# Minibinder edits against a bacterial pyridoxamine 5'-phosphate oxidase-type domain

The target is a bacterial protein containing a pyridoxamine 5'-phosphate oxidase N-terminal domain.

Target sequence: MDENIGQKIRALVREQFTCVLATASENRPHCSLMAYATNSSCDEIYLMTLTESRKYKNMCENPAVSLLIDTRRDRLKSDYAGTMALTVSGRFDKIIDDAEKERIRKELSRKHPGLKDFFLNPKLEPVKIIIESYLLLEGPVRAHYKTISEL

The site combines strand residues (Thr18, His30 to Ala35) with two stretches of loop and helix, Leu50 to Lys55 and Pro113 to Leu124. The binder is a helical protein of 66 residues.

Starting binder: MSSATDEQVELMKQFIRAGIKDGLSKEEVFFVLRMVYDGELSDRVIEEVLEEFYDELLEEVRRERQ

Here is the predicted structure of the unmutated complex.
């Protein structure tokens, strides 16, 4: 088992700041750029969104989601071989507990201190994604698949 | 592309003010507004609201800190 791959996946998730979130309803996909945070075990993704948004409505109707986290902006010029891309498969899990919502808001604010006052706006709702699996691409040809239990 | 409602404009102004208080540049505020309103409002609508209100809100925040 590649313990090095699990370490790379956790490092990438912890160190990047934005992702592309893919949601869908009635076979119509929607991609959104999102600021995110994760927990210490890297098995949950946290987001903040308007409850009136397409992405939130999609997740309520169909909790299956995918996220893309990558390093394309971190690489100099066309260093394609050094680029990493991480596809995350997961499920929206609606938060009921207000204490959990507040913990998630605090995690997002700690990761994104320049957005702390944004995240205090009462129109924004915390979102939790339970991660099911990761697919790590290193450069153009190497791919590694991990379920959350293998991580 | 839809136009922004009065309610959406007022909410965007709250976000603009928050970004200024957090030390974000105008370009960074635009980036955050795009994330919040992705799929709801076009870039042009967001840019128009930002251009209309940013300087006023910047001055308001600066006065509140004096």

All structures and binding changes here are computed predictions, not measurements. Each mutant is compared with the template, the best design so far.

## F15L

In silico, the F15L mutant's affinity declines relative to the template. Phe15, in binder helix 1, rests against target Phe118, Asn121 and Leu124. Leucine keeps the first two but misses Leu124, which suggests that the ring's reach matters.

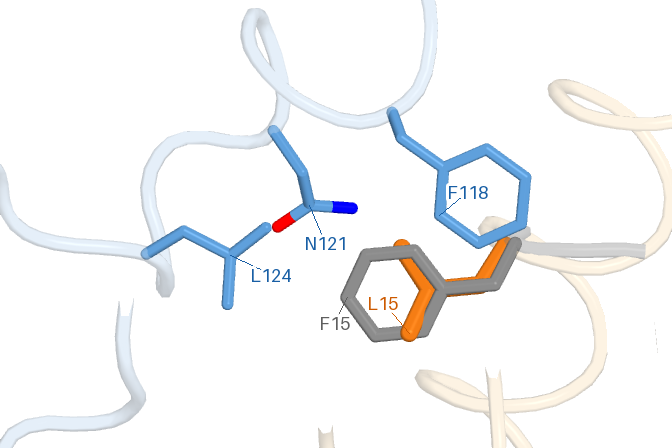
F15L beside target Phe118, Asn121 and Leu124, with the old side chain gray, the new one orange and target residues blue. Each close-up shows one of several predicted models, with close polar atoms joined by dashes; a bond that most other predictions lack is treated as absent in the text.

## F15Y and E40D

Against the target, F15Y with E40D makes for a far worse predicted binder. Tyrosine adds a hydroxyl to the helix 1 ring, while aspartate shortens a loop residue beside target Ser53 and Arg54. The mutant cannot be placed reliably, so no contacts show which edit is responsible.

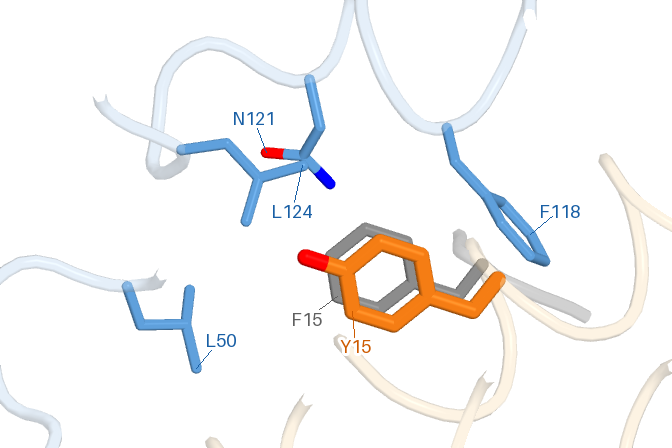
F15Y with target Leu50, Phe118, Asn121 and Leu124.

## E7R and V32K

A quick computed pass on E7R with V32K suggests they hurt binding badly. In helix 1, Arg7 replaces a salt bridge to target Lys123 with a like-charge pairing. In helix 2, Lys32 puts a charge against hydrophobic target Leu115 and Phe118. Binder Asp22, Leu24 and Phe31 also lose contacts. Either edit could be costly.

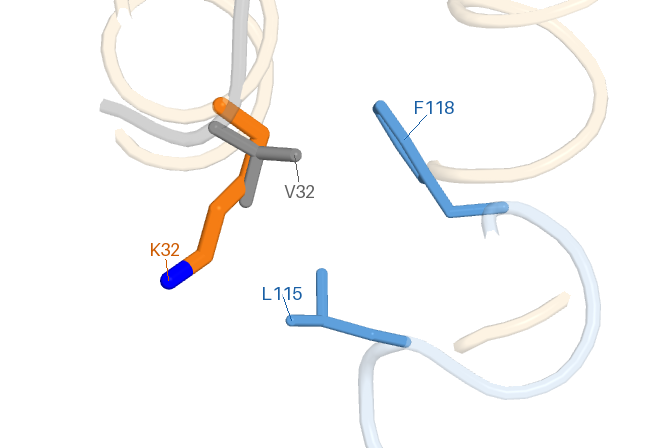
V32K with target Leu115 and Phe118.

## E40D

The modelled affinity of E40D alone improves on the template, and the edit is carried forward. Like glutamate, Asp40 lies against target Ser53 and hydrogen-bonds to the Arg54 backbone, perhaps with less flexibility to give up. Binder Asp22 gains contact with target Leu115 and a hydrogen bond to the Phe118 backbone. This result points to Tyr15 as the problem in the earlier pair.

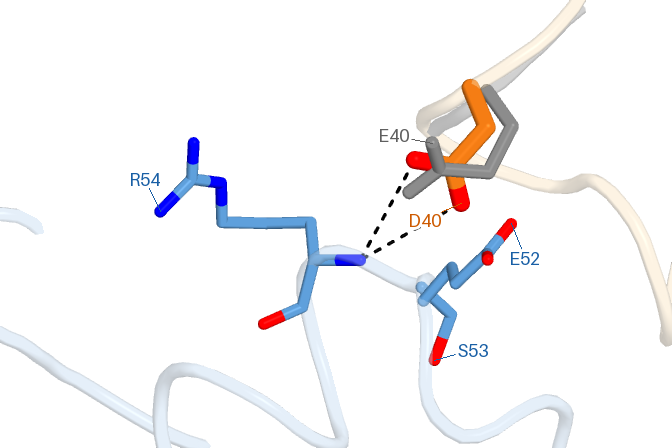
E40D with target Glu52, Ser53 and Arg54.

## R65K

R65K makes for an essentially unchanged binder in the prediction and is not kept. The position lies in helix 3, and neither positively charged side chain makes lasting contact with the target.

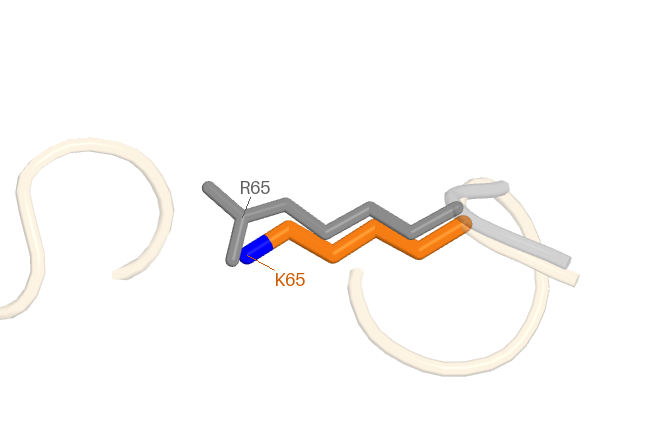
R65K, with no target residue near enough to draw.

## L11T

L11T seems neutral for predicted binding, so the template stands. Leu11 in helix 1 touches target Leu50 and Lys123, while the smaller threonine touches only Lys123. Binder Phe15 picks up Leu50, possibly making up the difference.

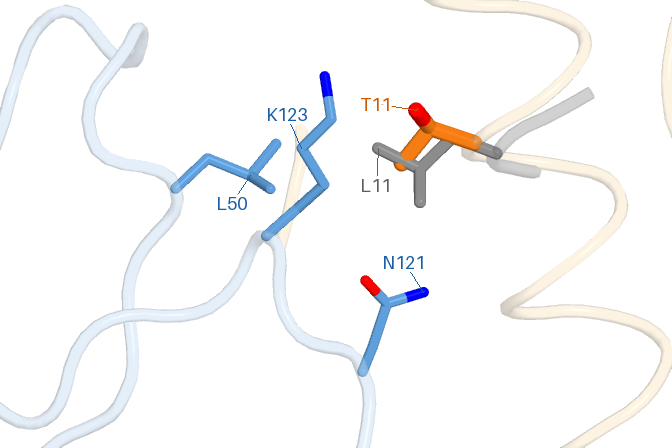
L11T with target Leu50, Asn121 and Lys123.

## F15L with Asp40 in place

In silico, F15L lowers affinity on this template too. Leucine again meets target Phe118 and Asn121 but loses Leu124, reinforcing the inference that the larger ring fits better.

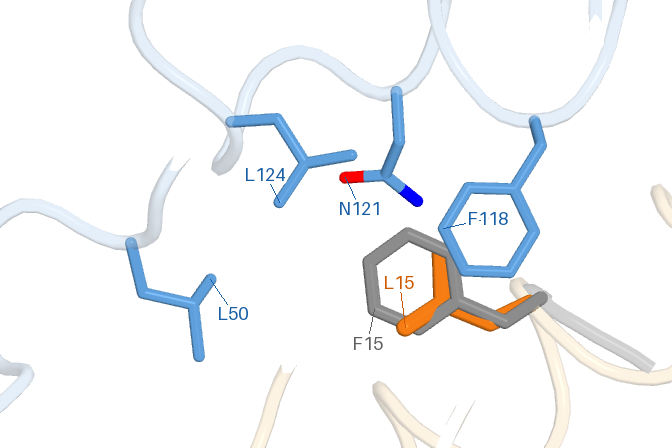
F15L with target Leu50, Phe118, Asn121 and Leu124.

## V36D

V36D gives a binder predicted to be about as good as the template, and is not kept. In helix 2, aspartate retains valine's contact with target Leu50 and adds Phe118. Binder Phe15 gains target Leu50 and the Asp38 backbone bonds to target His30, while binder Met35 loses target Leu33. These shifts may offset the usual cost of a charge beside hydrophobic residues.

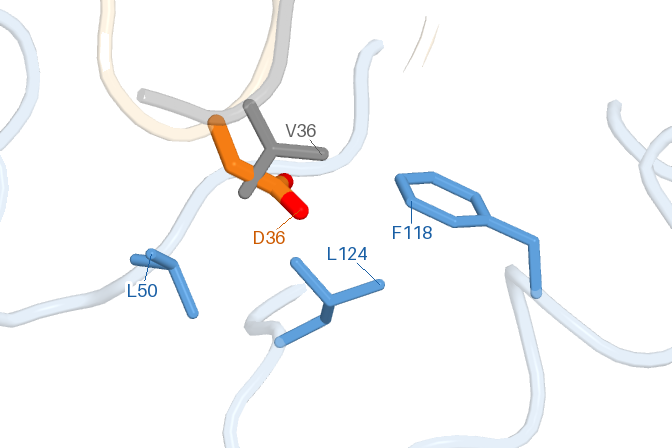
V36D with target Leu50, Phe118 and Leu124.

## F31W

F31W appears to leave computed binding where it was, and the template stays. Phe31 in helix 2 leans on target Leu33. Tryptophan also reaches target Thr18, so there is evidently room for a larger ring but little reward.

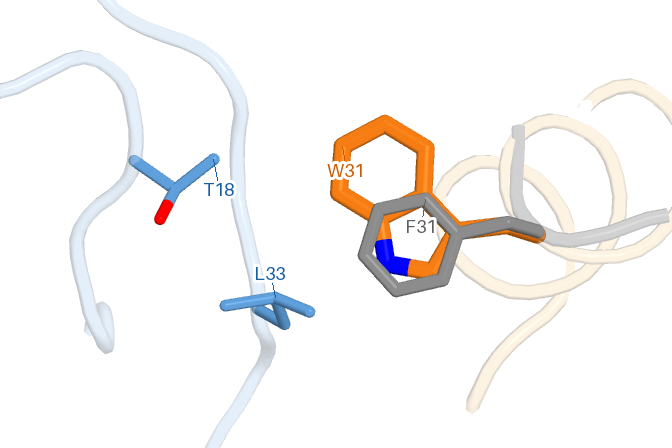
F31W with target Thr18 and Leu33.

## V32A

The V32A mutant's predicted affinity rises above the template's, and the edit is kept. Valine touches target Leu115 and Phe118, whereas alanine touches only Phe118. Contacts alone do not explain the gain. Alanine favors helices more than valine does, and its small size may let helix 2 settle more comfortably.

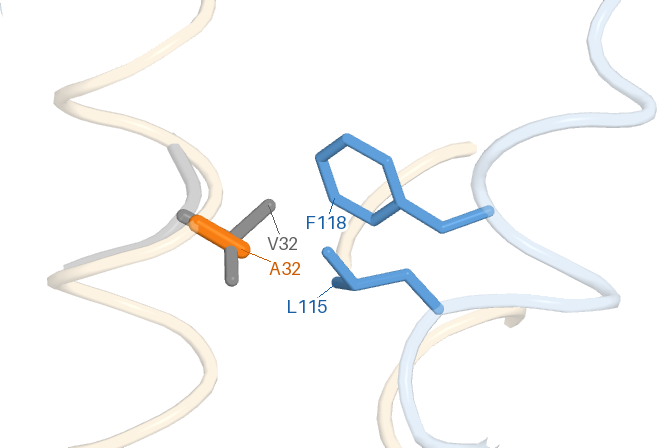
V32A with target Leu115 and Phe118.

## M35L

M35L makes for a comparable binder in the model and is not adopted. Leucine preserves this helix 2 position's packing against target Leu33, Met34 and Ala35, but its backbone hydrogen bond to target Lys55 disappears. The binder's Asp38 backbone takes up that partner, amid other gains in the loop and losses at binder Asp22.

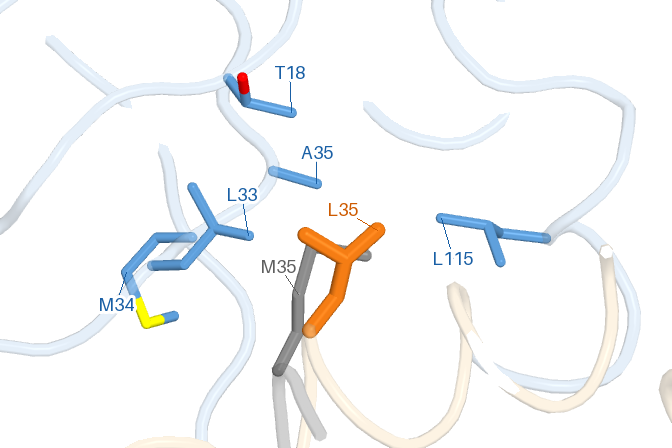
M35L with target Thr18, Leu33, Met34, Ala35 and Leu115.

## D40L

D40L seems to hurt predicted binding, so Asp40 stays. Leucine touches target Leu50 and Glu52 as well as Ser53, but its side chain cannot hydrogen-bond to the Arg54 backbone. That bond appears to be worth more than the added packing and binder Asp38's new bonds to target His30 and Ser32.

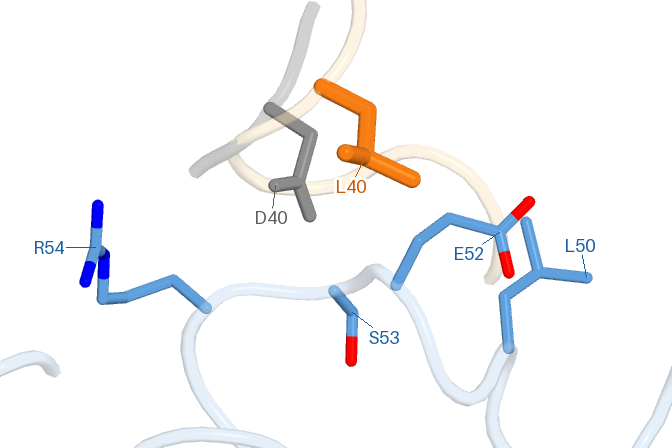
D40L with target Leu50, Glu52, Ser53 and Arg54.

## L33A

In silico, affinity falls steeply with L33A. Binder Leu33 in helix 2 only grazes target Phe118, as does alanine, and binder Asp38 even gains polar contacts with target His30 and Lys55. The interface does not explain the drop. The leucine may instead support the binder's own fold.

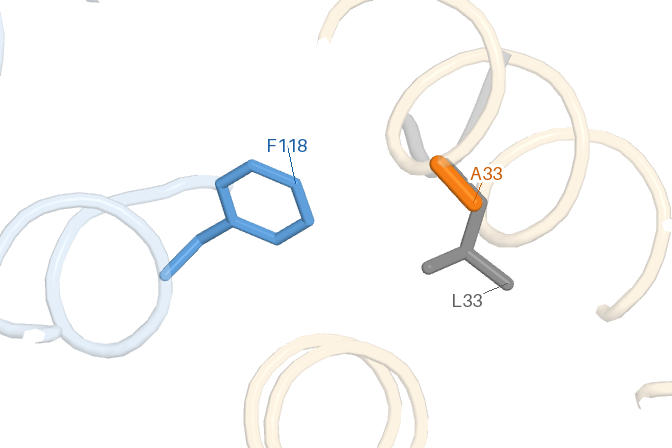
L33A with target Phe118.

## L11T and A18G

Together, L11T and A18G make for a better predicted binder, and both join the template. In helix 1, Thr11 stays against target Lys123 and gains a backbone hydrogen bond to Asn121. Ala18 sits on target Asp117, whereas glycine merely brushes Asp117 and Phe118. Binder Glu7 gains a salt bridge to target Lys123 and Lys21 meets target Asp117, though binder Gln14 and Leu24 lose contacts. Helix 1 may be reseating. L11T was neutral on an earlier template, but A18G is untested alone, so the credit belongs to the pair.

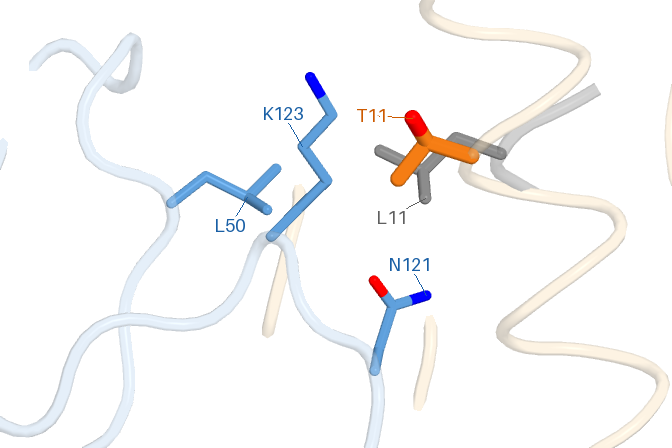
L11T with target Leu50, Asn121 and Lys123.

## Y37I

Y37I looks harmful to computed binding and is dropped. Tyr37, at the end of helix 2, rests on target Leu50, while isoleucine only skims Leu50, Ser53 and Arg54. Binder Val36 also shifts from target Leu50 to Thr49. The broad ring probably helps seat this end of the helix.

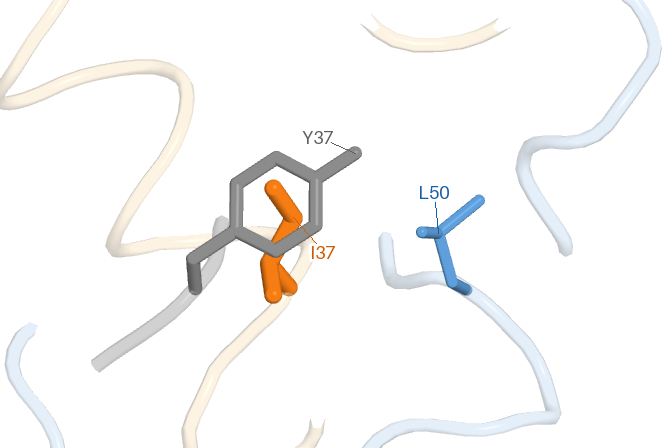
Y37I with target Leu50.

## M35V

Modelled affinity declines sharply with M35V. Valine scarcely reaches target Leu33 and Met34, and loses both Ala35 and the backbone bond to Lys55. Binder Leu33 also leaves target Phe118. Since leucine is tolerated without that bond, the likely problem is valine's short, beta-branched shape.

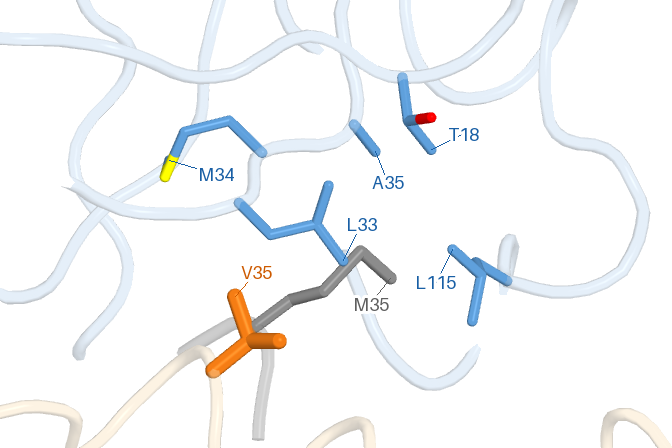
M35V with target Thr18, Leu33, Met34, Ala35 and Leu115.

## L24I and D40N

L24I with D40N makes for a worse predicted binder. In the loop after helix 1, Ile24 sits more firmly on target Gly114 than leucine does. Uncharged Asn40 keeps target Ser53 but loses the Arg54 backbone bond, and binder Thr11 loses its bond to target Asn121. The loss at position 40 echoes D40L, although the two edits cannot be separated.

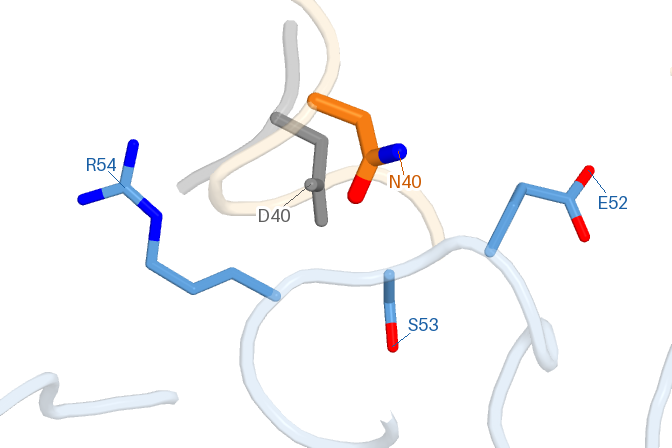
D40N with target Glu52, Ser53 and Arg54.

## The resulting design

The best design carries L11T, A18G, V32A and E40D. It is predicted to bind far better than the starting binder, with a confidently modelled interface.

Final binder: MSSATDEQVETMKQFIRGGIKDGLSKEEVFFALRMVYDGDLSDRVIEEVLEEFYDELLEEVRRERQ

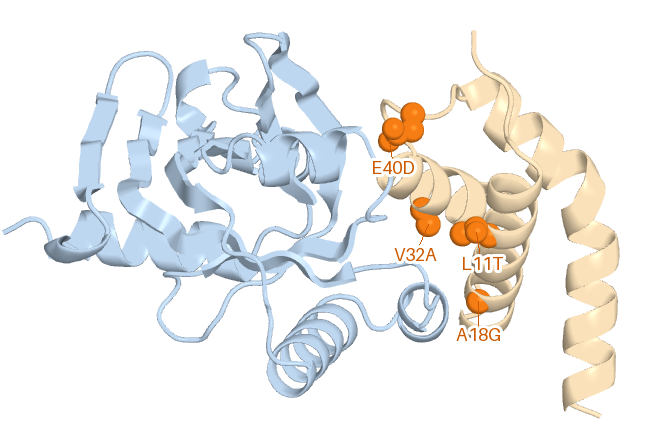
The final complex, with the target pale blue, the binder pale orange and side chains that differ from the start as orange spheres.

## What the target wants

The predictions favor hydrophobic packing at three binder positions: phenylalanine at 15 against target Leu50, Phe118 and Leu124; methionine or leucine at 35 against target Leu33 to Ala35; and tyrosine at 37 against target Leu50. Binder Leu33 also matters, possibly for folding.

Small residues are favored at binder position 32 (alanine) and, as a pair, at 11 and 18 (threonine and glycine). Aspartate is preferred at 40, where it bonds to the target's Arg54 backbone. The final model also has binder Asp22 bonding to the target backbone from Lys116 to Phe118, and binder Glu7 pairing with target Lys123, though neither is tested alone. Binder positions 31, 36 and 65 tolerate the edits tried.

The predictions argue against leucine and probably tyrosine at 15, alanine at 33, valine at 35, isoleucine at 37 and leucine at 40. They also disfavor combining Arg7 with Lys32, or Ile24 with Asn40.